# A nanobody against bacterial D-aminoacyl-tRNA deacylase

Target, D-aminoacyl-tRNA deacylase: MRAVVQRVSRAEVRVEGERVARIGRGLLVLIGVSREDGEGDAVWLAEKLAGLRIFPDEAGKMGRSVLDVGGAVLTVSQFTLLGDCRKGRRPDFTGAAPAETALPLYERVNAHLREKGVRVETGVFGAHMDVELVNDGPVTLWLDSRV

Starting nanobody: QVQLVESGGGLVQAGGSLRLSCAASGRIFLIKTIGWFRQAQGKEREFVATIYRVVSYAYYTNSVKGRFTISRDDATNTVYLQMNSLKPEDTAIYYCAAQLWSSSGGPYDPSGYNYWGQGTQVTVSS

The site combined a helical face of the target (A99 to R114), strand residues V15, E18 and T122, and loop residues V124 and F125. The nanobody's CDR1 reached V15, E18 and E107, CDR2 lay along the helix, and CDR3 met L103, R114 and the stretch from T122 to F125.

All structures and binding effects here were computed, not measured. Numbering runs sequentially along each chain, not by an antibody scheme. Every change was made in the nanobody, and each mutant was built on and compared with the best design so far.

## CDR1 and CDR2

The predicted effect of Y52S+R53E on binding was strongly detrimental. In CDR2, Y52 had rested against target L103, and R53 had grazed target V124. The mutant could not be placed reliably. Losing the ring or adding negative charge near an acidic surface could each have been responsible.

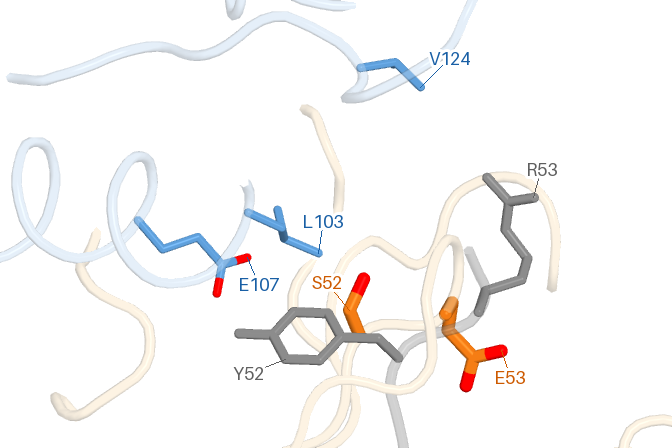
Y52S+R53E with target L103, E107 and V124, old side chains in gray, new ones in orange and target residues in blue. The close-ups each come from a single predicted structure, whose polar contacts are dashed; only those that persist from model to model count as bonds in the text.

With K32R+Y52F, predicted binding went down. K32 in CDR1 had formed a salt bridge with target E107. Arginine kept the charge and phenylalanine kept the ring at position 52, yet no dependable pose emerged, so the contacts left the loss unexplained.

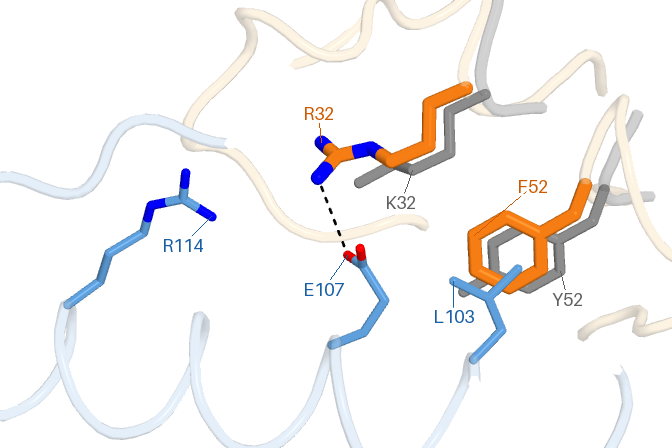
Y52F+K32R with target L103, E107 and R114.

For R27E+S56W, the model indicated impaired binding, with an uncertain pose. R27 in CDR1 had paired with target E18, which glutamate would be expected to repel. Tryptophan also added bulk where S56 in CDR2 had made a backbone hydrogen bond with target E100.

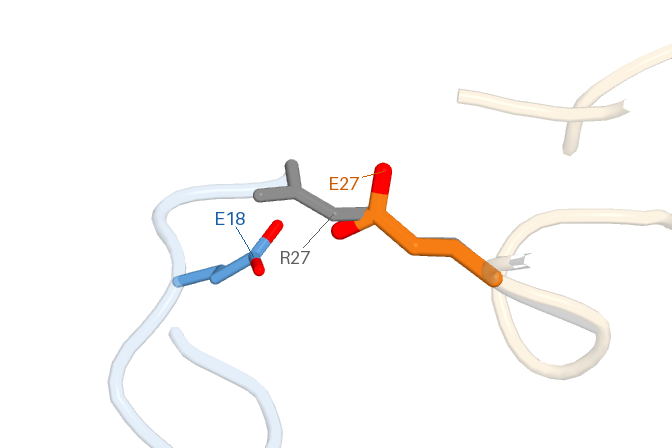
R27E with target E18.

L30N+V55F yielded a binder predicted to grip far less firmly. L30 in CDR1 had only brushed target E18 and V20, whereas V55 in CDR2 had nestled among target A99, E100 and L103. Phenylalanine may have been too large there, but no trustworthy pose was available to show it.

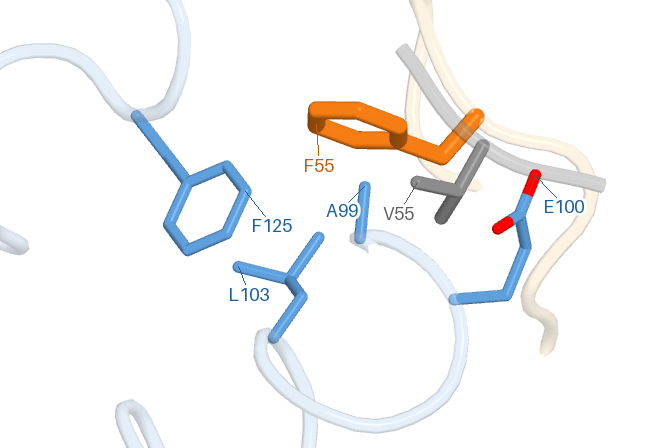
V55F with target A99, E100, L103 and F125.

## CDR3 and its neighbors

The computed effect of S104Q+D109E, both in CDR3, was favorable. S104 had simply leaned on target R114, while the longer glutamine hydrogen-bonded to R114 and to the backbone of target V120. Position 109 made no lasting contact either way, which pointed to Q104 without isolating it. Binder S56 and Y57 also gained hydrogen bonds with target E100. Both changes were carried forward.

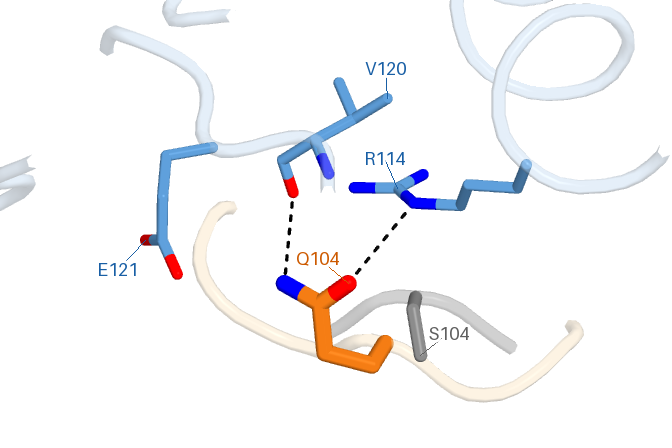
S104Q with target R114, V120 and E121.

With W101Y+S103E, predicted binding fell sharply and the pose became unreliable. W101 in CDR3 had covered target L103, V124 and F125 and made a backbone hydrogen bond with T122. Its neighbor S103 had scarcely reached target R114. The smaller ring or the new charge might have been at fault.

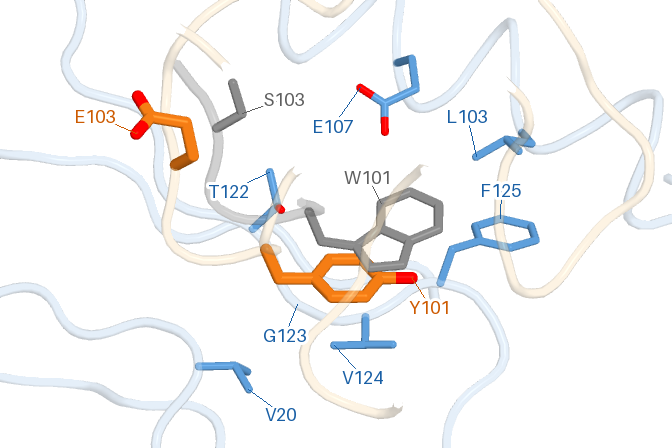
W101Y+S103E with target L103, T122, V124 and F125.

For Y57I+W101Y, modelled binding was essentially unaltered, and the mutant was not kept. In CDR2, I57 still lay against target E100 and P104 but lacked tyrosine's hydrogen bond to the E100 backbone. Binder S56 lost its bonds to E100 too. Y101 retained target V124 and F125 while giving up L103 and T122. Tyrosine was therefore tolerable at 101 in this pairing, despite the thinner contacts.

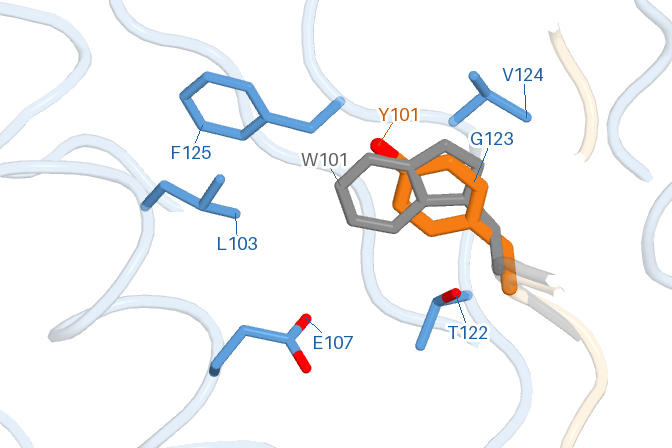
W101Y with target L103, T122, V124 and F125.

## Around the target's helix

K32A+Y57V yielded a binder expected to hold much more weakly, with no credible pose. Alanine could not maintain the salt bridge to target E107, and valine shortened the side chain that had met target E100 and P104. Since isoleucine had been accommodated at 57, the lost charge was the likelier cause.

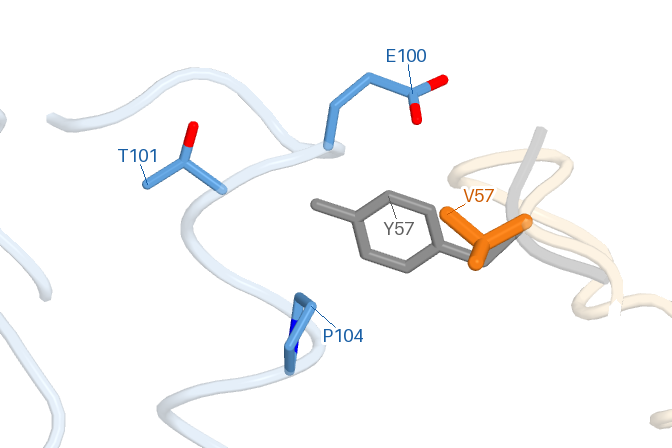
Y57V laid onto the earlier design's pose, with target E100, T101 and P104.

The predicted effect of S56T+W101K was severely detrimental, and the mutant's placement was uncertain. Threonine kept the hydroxyl at 56, where serine had bonded to target E100. Lysine, however, replaced a broad ring with a flexible, charged chain, probably a poor match for target L103, V124 and F125.

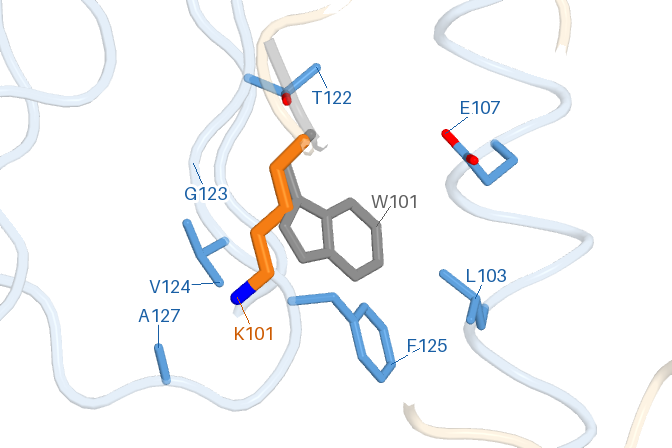
W101K laid onto the earlier design's pose, with target L103, V124 and F125.

With V55S+S56N, computed binding went down. S55 touched only target E100, surrendering valine's nonpolar contacts with A99 and L103, and N56 kept none of serine's hydrogen bonds. Binder Y57 also let go of E100. Although binder Y52 gained contact with target E107, CDR2 appeared to have loosened on the helix.

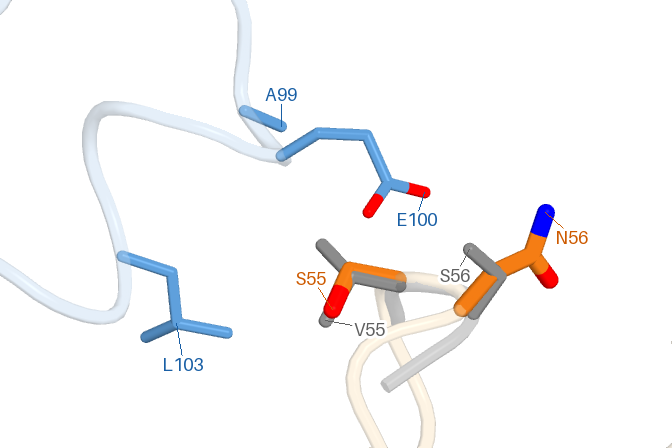
V55S+S56N with target A99, E100 and L103.

## The strand edge and the adjoining contacts

For F29K+Y57V, the model indicated improved binding. F29 in CDR1 had lain against target V15 and E16, and lysine traded the V15 contact for a salt bridge with E16. V57 still met target E100 and P104, without tyrosine's hydrogen bond. Elsewhere, binder Y52 reached target E107, but S56 lost its bonds to E100, R27 lost packing against E18, and K32 approached the like-charged R114. These mixed contacts did not clearly explain the gain. Both changes were carried forward.

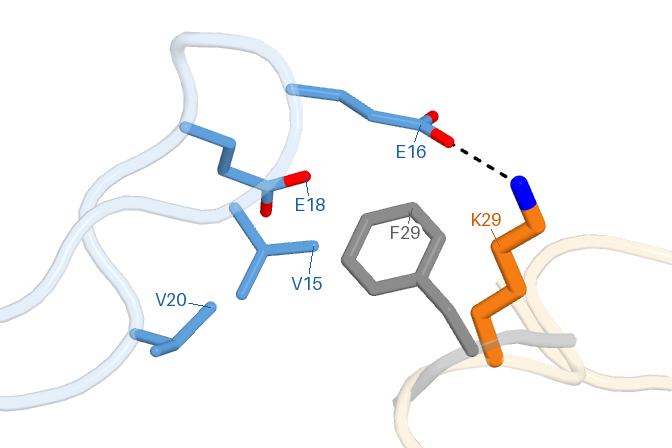
F29K with target V15, E16, E18 and V20.

V54W+W101H yielded a binder predicted to grip far less firmly, in a shifted pose. V54 in CDR2 had skimmed target L103 and F125, whereas tryptophan spread over V15, E16, V124, G126 and A127. H101 kept target V124 and reached V20, but left L103, E107, T122 and F125. Binder K32 and Y52 both lost packing against target E107. The new contacts apparently could not replace the original seating.

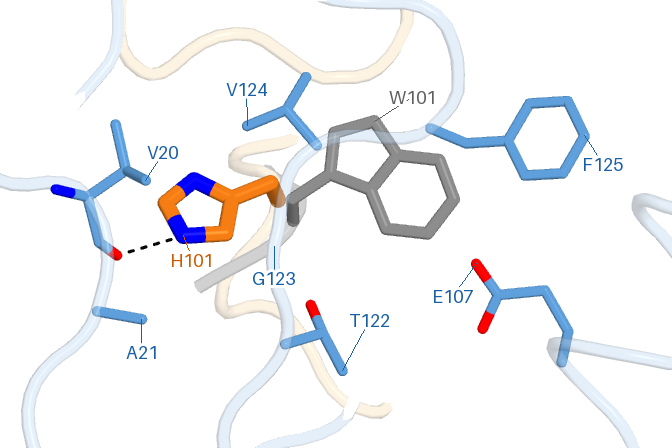
V54W+W101H, showing W101H with target V20, T122, V124 and F125.

The computed effect of K29F+S56P was favorable. Restoring phenylalanine exchanged the salt bridge with target E16 for contact with V15. S56 had by then had no stable contact, and proline settled against target E100, perhaps also stiffening CDR2. Both changes were kept. The reversal suggested that the E16 salt bridge had been dispensable.

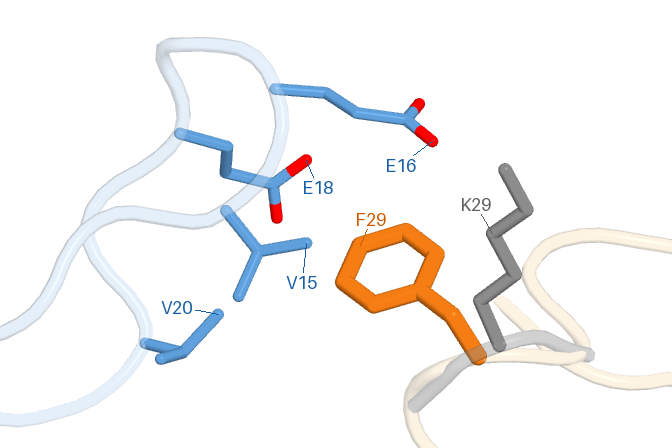
K29F with target V15, E16, E18 and V20.

With R27S+S103F, predicted binding dropped steeply. S27 only grazed target E18, where arginine had made a salt bridge. F103 found no steady partner, and neighboring Q104 lost its hydrogen bond to target R114. Binder F29 picked up contact with E18, but polar links had been lost in both CDR1 and CDR3, plausibly explaining the drop.

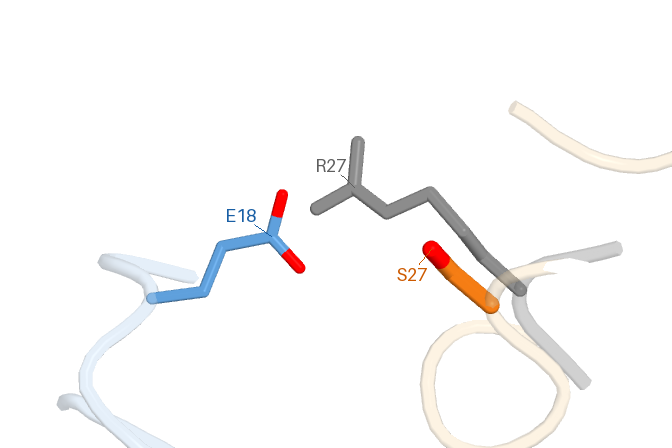
R27S with target E18.

For F29L+P56I, the model indicated impaired binding. Leucine still met target V15, but isoleucine made only glancing contact with target E100, where proline had sat closely. Binder R27 gained a salt bridge with target E16. Either the smaller side chain at 29 or the loss of proline's fit could have mattered.

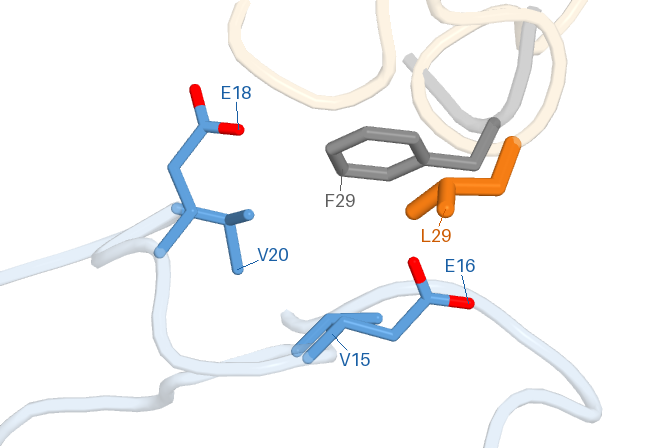
F29L with target V15, E16, E18 and V20.

W101Y+Q104S yielded a binder expected to hold far less firmly. Y101 kept target V124 and the backbone bond with T122 but lost L103 and F125. S104 hardly reached target R114 and made neither of glutamine's hydrogen bonds. Because tyrosine had once been tolerated alongside Q104, the loss may have reflected serine or the combined weakening of CDR3.

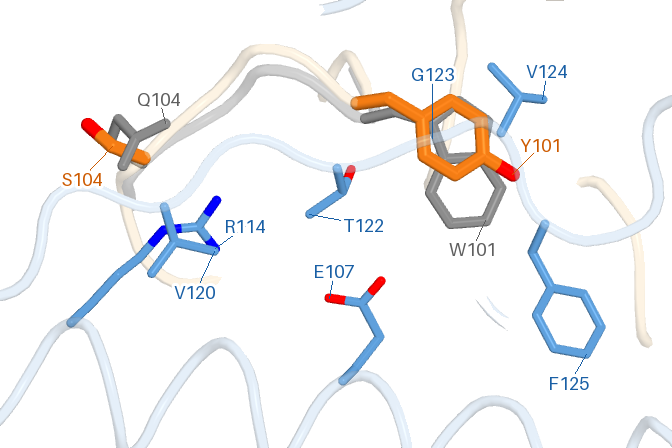
W101Y+Q104S with target R114, V120, T122, V124 and F125.

## What the target wants

The best design overall came from the K29F+S56P mutant and differed from the start by S56P+Y57V+S104Q+D109E. It was predicted to bind far better than the starting nanobody, with a confidently modelled interface.

Final nanobody: QVQLVESGGGLVQAGGSLRLSCAASGRIFLIKTIGWFRQAQGKEREFVATIYRVVPVAYYTNSVKGRFTISRDDATNTVYLQMNSLKPEDTAIYYCAAQLWSSQGGPYEPSGYNYWGQGTQVTVSS

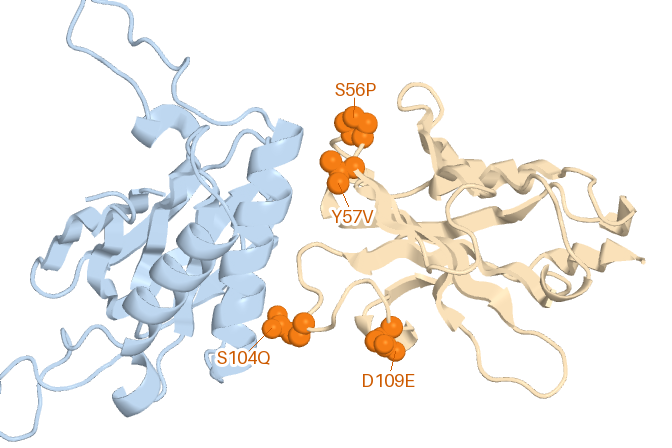
The final complex, with the target in pale blue, the binder in pale orange and side chains that differ from the start as orange spheres.

Changes came in pairs, so preferences at single positions remained inferences. In CDR3, the predictions favored a broad aromatic at 101, preferably tryptophan, over target L103, V124 and F125, and glutamine at 104 to reach target R114 and the V120 backbone. In CDR1, they favored positive R27 and K32 opposite target E18 and E107, with F29 against V15. In CDR2, they favored Y52 against target L103 and E107, and compact, nonpolar V55, P56 and V57 around target E100.

The predictions argued against removing the CDR1 charges, putting lysine or histidine at 101, shortening Q104, adding bulk at 54 to 56, or making 55 polar. Extra contacts were no guarantee of better predicted binding, especially when the binder shifted to make them.